Nanobody substitutions against a DUF3846 domain

The target was a DUF3846 domain-containing protein, possibly just one domain of it. Its site centred on an exposed strand, bordered by helices and loops. All structures and binding changes here came from a computational model assessing predicted interfaces, not from measurement.

Target: MSTTCTALVIPARLGDALKTVALEATTNTLQQLVGGHLESVSRGDWHVYLNAEGHLMNLPANIRAAQLIREAGLDLSDAARGTAVFLGRTERGGEADVPEHLLRRAAEMFGSPLAA

Starting nanobody: QVQLQESGGGLVQAGGSLRLSCAVSGSIYGFNSIDWYRQAPGKQRELVASLTSSGRTSYADSVKGRFTITRDNAKNTVYLQMNSLKPEDTAVYYCHAERRDPDDPDVTYQYWGQGTQVTVSS

Predicted complex (target, then binder):
Amino acid sequence: MSTTCTALVIPARLGDALKTVALEATTNTLQQLVGGHLESVSRGDWHVYLNAEGHLMNLPANIRAAQLIREAGLDLSDAARGTAVFLGRTERGGEADVPEHLLRRAAEMFGSPLAA
Amino acid sequence: QVQLQESGGGLVQAGGSLRLSCAVSGSIYGFNSIDWYRQAPGKQRELVASLTSSGRTSYADSVKGRFTITRDNAKNTVYLQMNSLKPEDTAVYYCHAERRDPDDPDVTYQYWGQGTQVTVSS
Repeated sequence: MSTTCTALVIPARLGDALKTVALEATTNTLQQLVGGHLESVSRGDWHVYLNAEGHLMNLPANIRAAQLIREAGLDLSDAARGTAVFLGRTERGGEADVPEHLLRRAAEMFGSPLAA
Repeated sequence: QVQLQESGGGLVQAGGSLRLSCAVSGSIYGFNSIDWYRQAPGKQRELVASLTSSGRTSYADSVKGRFTITRDNAKNTVYLQMNSLKPEDTAVYYCHAERRDPDDPDVTYQYWGQGTQVTVSS
């Protein structure tokens, strides 16, 4: 697939390990990972996908994703809920591999993500 | 919670027309742009048409003159009128909305619908 990218996936449950996943960065694939319609927040060379219905579905808060987002320089107006999927972002808004700076930060904070 | 719901996709013969709808839960004025993207199997997601809150429109070169994006503020709905359809227009079409953070110009929020299939037969 021409849109295969490496994503950093952070599950909401603290007992579930962070993962790096090679995936097709299509809207349908990302919706399946977050379990619903997509929302995303972009900053610089990265963005994070979340379930747009997280509050409505009462999804659990994602503490690790919220911490990583803050450490990467973004102050969310709403709490991150449910599975969070981090990807890189091109200048034109296209999908790219999650940047190394974000992976390094996640490994420092939570331990190295498992390759999936 | 922002929800975008597409409808109007289907099977159509080349040269035909379809109108896609995107119903927005909440006010469409809350977004800097509402857009249509499409993605065919094995291809990258492509921005097809964009409509800013000020009413400015833009289109991919491949659809200029054939597609028109409009909005109905009373119904909180954005439309994509697709005329003179070609087999290469076959794709899943996604409604997309973007809001820029008023306090930080480097931050944007984006929302996607579930997609609607458009298939153009030759």

Numbering is sequential along each chain, not an antibody scheme. Initially, binder Thr108 and Gln110 in CDR3 and framework Trp112 paired through their backbones with target Ser42, Ser40 and Leu38. Framework Arg45 formed a salt bridge with target Glu95.

The first mutant carried V107M in CDR3, and predicted binding diminished. Valine had packed against target Arg43 and Leu74; methionine kept Leu74 but exchanged Arg43 for Val41. Binder Gly113 also lost its hydrogen bond to target Gln31, so the longer, flexible side chain apparently brought no net benefit.

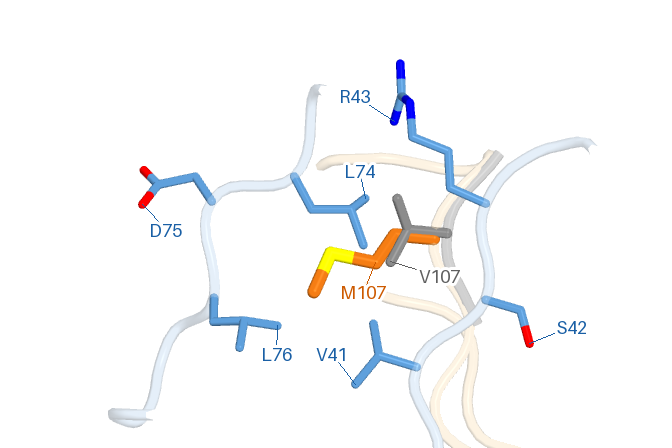
V107M near target Val41, Arg43 and Leu74, with the old side chain gray, the new one orange and target residues blue. Each close-up shows one of several predicted models, with close polar atoms joined by dashes; only those that persist from model to model count as bonds in the text.

For Y111L, the predicted outcome was a gain of affinity. Tyrosine had rested on target Glu39, whereas leucine only grazed Leu38, Glu39 and Ala52. Binder Gln39 and Gln110 gained hydrogen bonds to target Thr27 and Ser40, suggesting that removing the ring let neighbours settle better. Leu111 was carried forward.

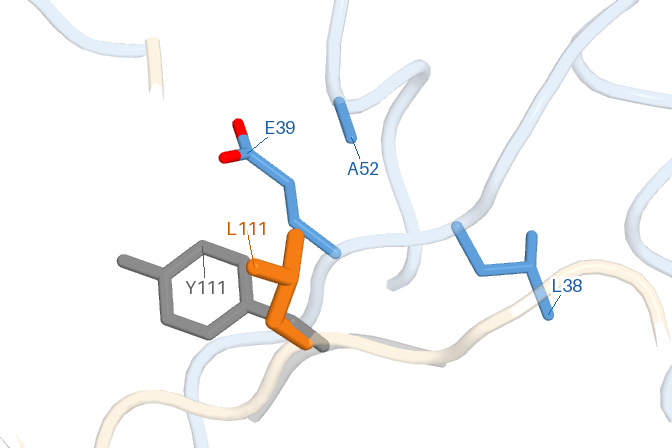
Y111L beside target Leu38, Glu39 and Ala52.

Next came V107W with T108Y, and modelled binding worsened. Tryptophan extended valine's contacts to target Val41, Ser42, Trp46, Ile69 and Ala72, while Tyr108 retained the backbone bond to Ser42. Binder Asp106 gained a salt bridge to target Arg43. These richer contacts did not explain the decline.

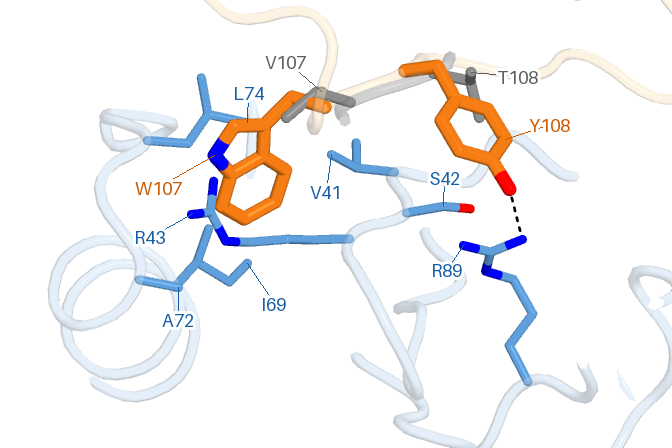
V107W and T108Y near target Val41, Ser42, Arg43, Ile69 and Leu74.

Applied to the best design so far, Y29S, D104E, V107W and Q110H together favored predicted binding. CDR1 position 29 had no steady contact either way, and Glu104 gave up aspartate's salt bridge to target Arg43. Trp107 covered the largely hydrophobic patch again, now also hydrogen-bonding to the backbone of target Ala72. His110 kept glutamine's bonds to the target's Ser40 backbone and Ser42, and packed against Ser40 and Val41. All four were kept, though none could be credited alone.

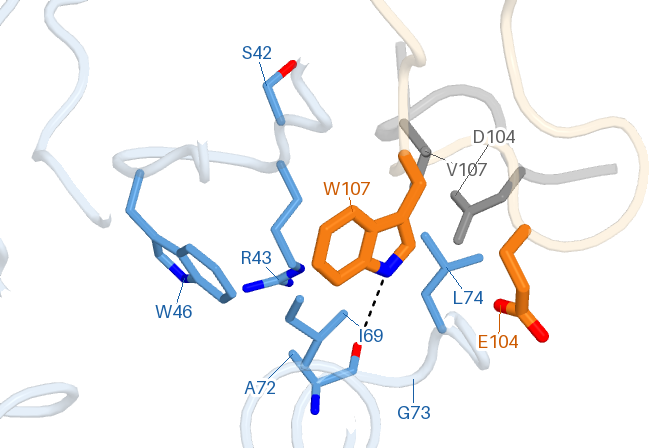
V107W and D104E near target Arg43, Trp46, Ile69, Ala72 and Leu74.

The W107R, H110A variant was predicted to bind far worse. No reliable placement emerged, so its contacts could not be read. Putting a charge where the indole had covered hydrophobic residues, while removing histidine's hydrogen-bonding ring, plausibly undermined the interface.

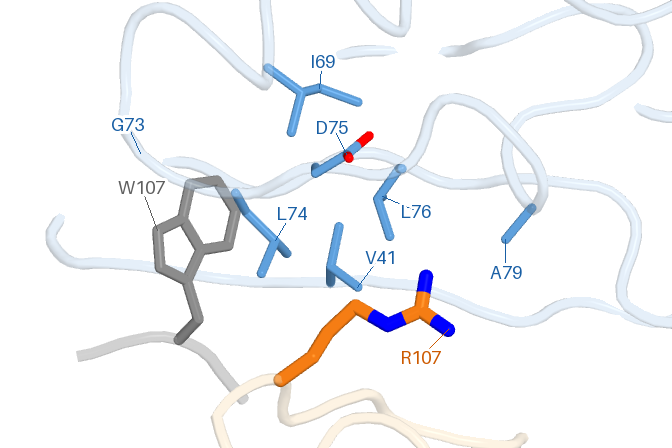
W107R laid onto the earlier design's pose, near target Val41, Ile69 and Leu74.

Another mutant combined Y109W and L111N; predicted binding was greatly diminished. Binder Tyr109 had packed on target Val41 and Leu74, and Leu111 had sat lightly by the strand. The nanobody now docked differently, with neither new residue in steady contact. Either the larger ring or the polar amide might have been responsible.

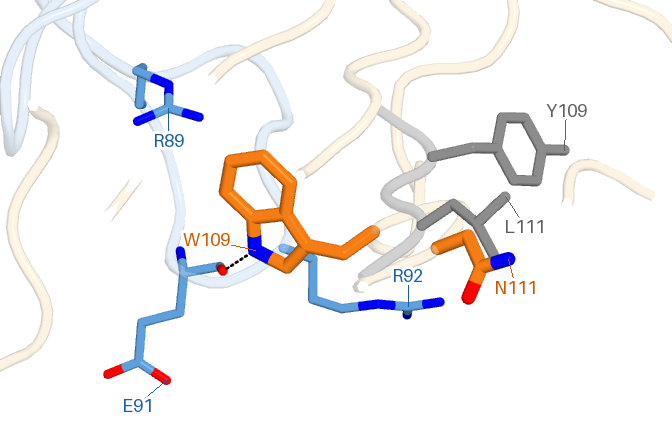
Y109W and L111N, with the earlier binder laid onto the mutant's pose, near target Arg89, Glu91 and Arg92.

For Y109I, the prediction was a loss of affinity. Where tyrosine had reached target Val41 and Leu74, isoleucine merely brushed Ser40 and Val41, and framework Gln44 lost contact with target Thr3. Hydrophobicity alone seemed insufficient here.

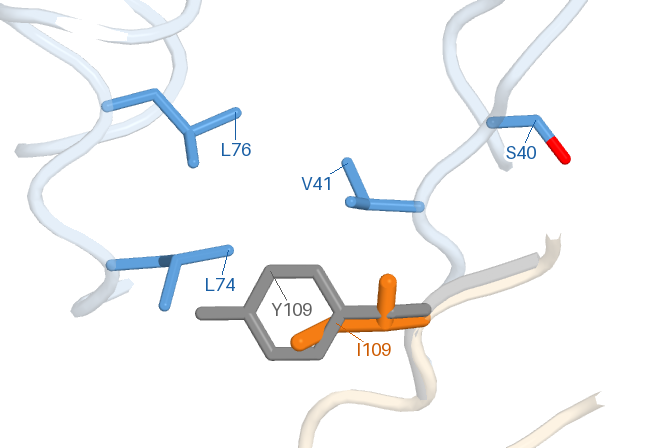
Y109I near target Ser40, Val41 and Leu74.

With H110M, modelled binding worsened sharply. Methionine retained the backbone bond and packing at target Ser40, but lost histidine's hydrogen bond to Ser42 and its contact with Val41. Binder Trp112 also lost a hydrogen bond to target Ser40, and gains elsewhere did not compensate. This single substitution suggested that the serine-bearing stretch suited a polar partner.

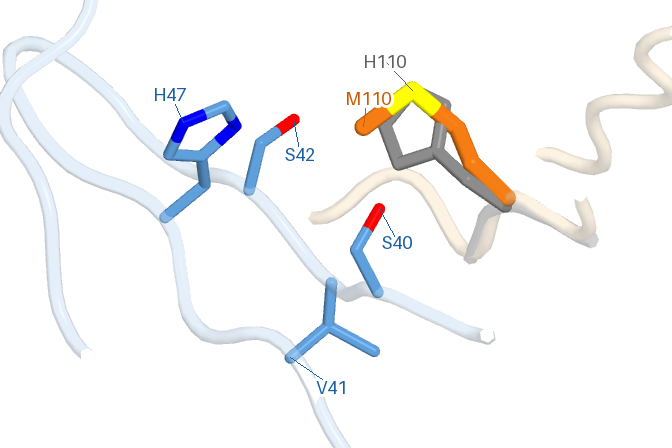
H110M beside target Ser40, Val41 and Ser42.

Introducing D106N and Y109K disfavored predicted binding. Asn106, like aspartate, only skimmed target Ser42 and Arg43. Lys109 kept tyrosine's contact with target Val41 but not Leu74, perhaps because a slender, charged chain replaced a broad ring poorly.

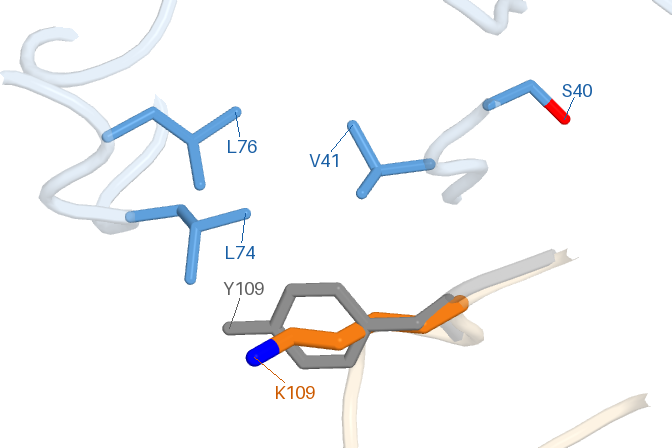
Y109K near target Ser40, Val41 and Leu74.

The D106T, L111I variant was expected to bind worse. Thr106 turned a glancing contact into a hydrogen bond with target Arg43, while Ile111 no longer reached Ala52. Binder Arg45 and Trp107 lost hydrogen bonds to target Thr27 and Ala72, so the local gain may have been outweighed by a small shift in seating.

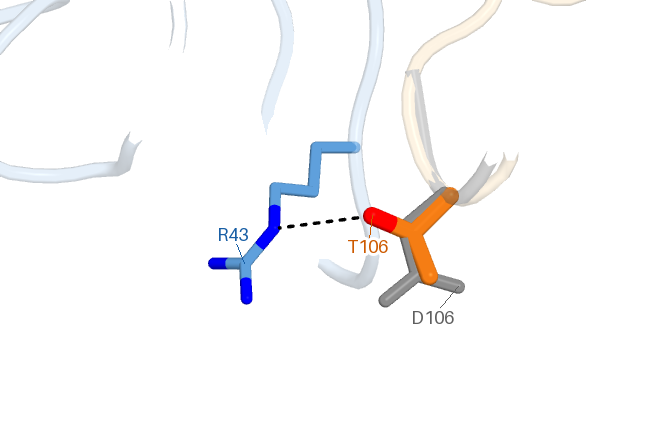
D106T beside target Arg43.

In the Y109T mutant, predicted binding diminished. Threonine still packed on target Val41 but fell short of Leu74, and binder Gln44 again left target Thr3. As with isoleucine, a short, branched side chain seemed unable to stand in for tyrosine.

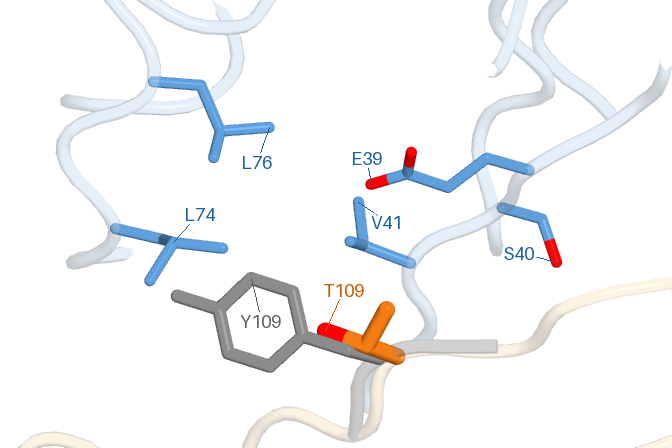
Y109T near target Glu39, Val41 and Leu74.

For R100K with D101E, the computed outcome was a gain of affinity. Both CDR3 substitutions conserved charge. Position 100 stayed without steady contact, and Glu101 grazed target Val41 as well as Leu74. The clearer change was at binder Tyr109, which left target Val41 to pack against and hydrogen-bond with Glu39, although His110 lost its Val41 packing and Trp112 its Ser40 bond. The benefit was probably indirect, through loop shape, and both substitutions were carried forward.

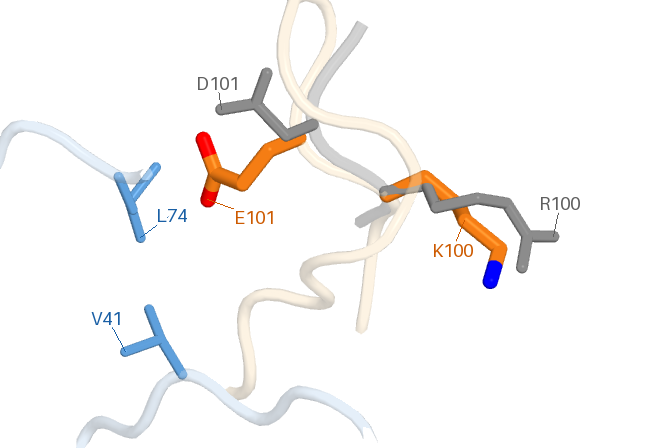
D101E and R100K near target Val41 and Leu74.

Then came E101D, E104D, W107I and L111Y, and modelled binding worsened greatly. Asp104 recovered the salt bridge to target Arg43 and Tyr111 the packing on Glu39, but Asp101 made no steady contact and Ile107 held only Arg43 and Leu74. Binder Tyr109 returned from target Glu39 to Val41. Losing the indole's coverage was a plausible cause, though not separable from the three reversions.

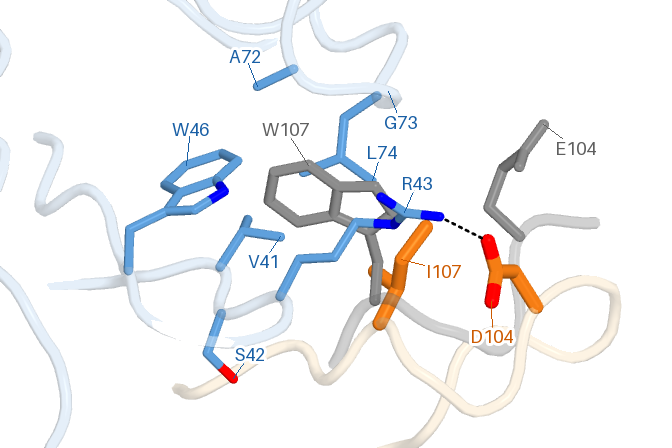
W107I and E104D near target Arg43, Trp46, Ala72 and Leu74.

Applied together, D106K, T108P, H110F and L111I strongly disfavored predicted binding. The nanobody adopted another pose, with Phe110 on target Arg92 and Gly93 and the other three without steady contact. Lysine could have repelled target Arg43, with which Asp106 had by then formed a salt bridge. Proline, lacking an amide hydrogen, could have disrupted backbone pairing with target Ser42.

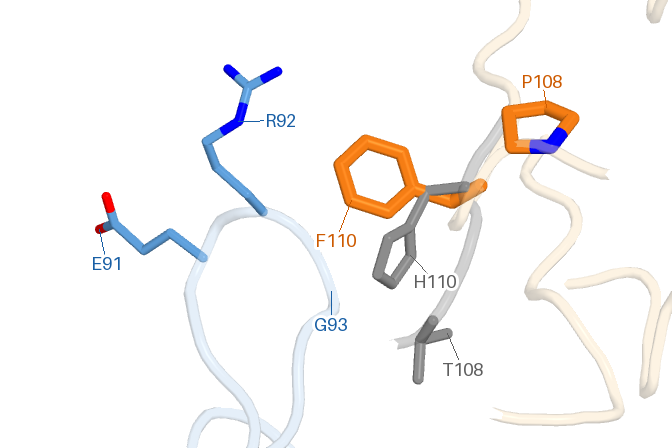
H110F and T108P, with the earlier binder laid onto the mutant's pose, near target Glu91, Arg92 and Gly93.

The T108Y variant was predicted to bind about as well as the best design so far, and was not adopted. Both threonine and tyrosine met target Ser42 through the backbone, which probably explained the tolerance. Binder His110 regained packing on target Val41 without evident benefit.

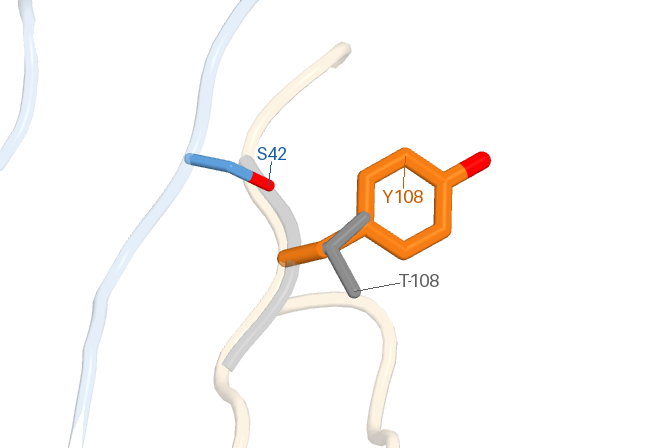
T108Y beside target Ser42.

In the mutant pairing R56S with T108Y, predicted binding was preserved. CDR2 position 56 had no steady target contact as arginine or serine, and position 108 kept its backbone bond. This pair was not retained either.

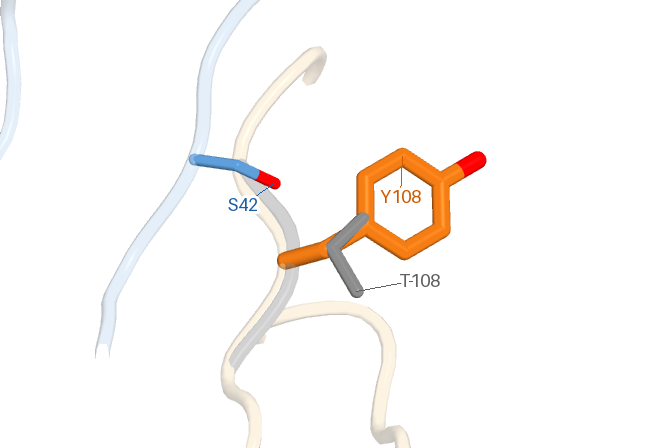
T108Y, in the mutant also carrying R56S, beside target Ser42.

For W107T, T108V, Y109A and L111T, the prediction was a large loss of affinity. Val108 maintained backbone pairing, but Thr107 held only target Leu74, Ala109 lost Glu39, and Thr111 just brushed Leu38. Backbone pairing apparently could not make up for removing both aromatic side chains.

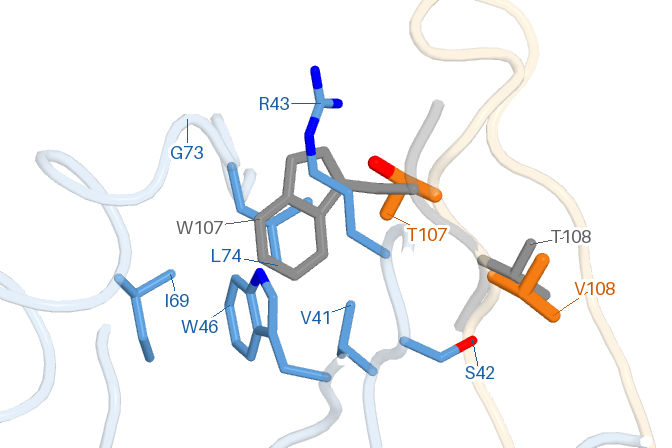
W107T and T108V near target Ser42, Trp46, Ile69 and Leu74.

With D106Y, Y109R, H110S and L111R, modelled binding worsened markedly. Both arginines formed salt bridges with target Glu39, but Tyr106 lost the bridge to Arg43, and Ser110 kept only the backbone bond to Ser40. Matching the glutamate's charge did not appear to offset those losses.

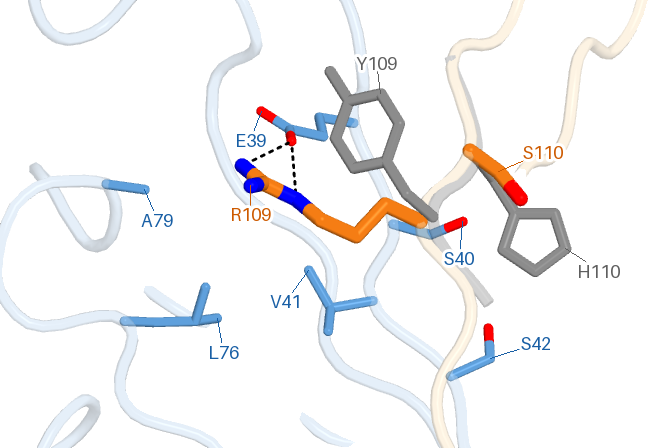
Y109R and H110S near target Glu39, Ser40, Val41 and Ser42.

The best design overall carried Y29S, R100K, D101E, D104E, V107W, Q110H and Y111L. It was predicted to bind far better than the start, with a confidently modelled interface.

Final nanobody: QVQLQESGGGLVQAGGSLRLSCAVSGSISGFNSIDWYRQAPGKQRELVASLTSSGRTSYADSVKGRFTITRDNAKNTVYLQMNSLKPEDTAVYYCHAERKEPDEPDWTYHLWGQGTQVTVSS

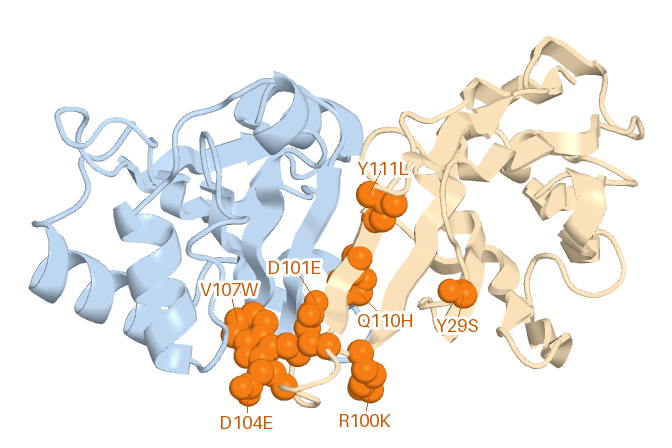
The final complex, with the target pale blue, the binder pale orange and side chains differing from the start as orange spheres.

The predictions favored a binder that paired its backbone at positions 108, 110 and 112 with the target's Leu38 to Ser42 strand, supported by framework Arg45 against target Glu95. Position 110 suited histidine, a polar ring able to bond with target Ser42. Position 109 preferred tyrosine to every replacement tried, and 111 did better with leucine than tyrosine. Tryptophan at 107 covered the target patch around Trp46, Ile69 and Leu74, although it won only in combination, and aspartate at 106 complemented target Arg43. Position 108 tolerated threonine or tyrosine. The changes to avoid, several seen only in combinations, were shrinking or charging 107 and 109, removing hydrogen-bonding capacity from the side chain at 110, and putting proline into the paired strand.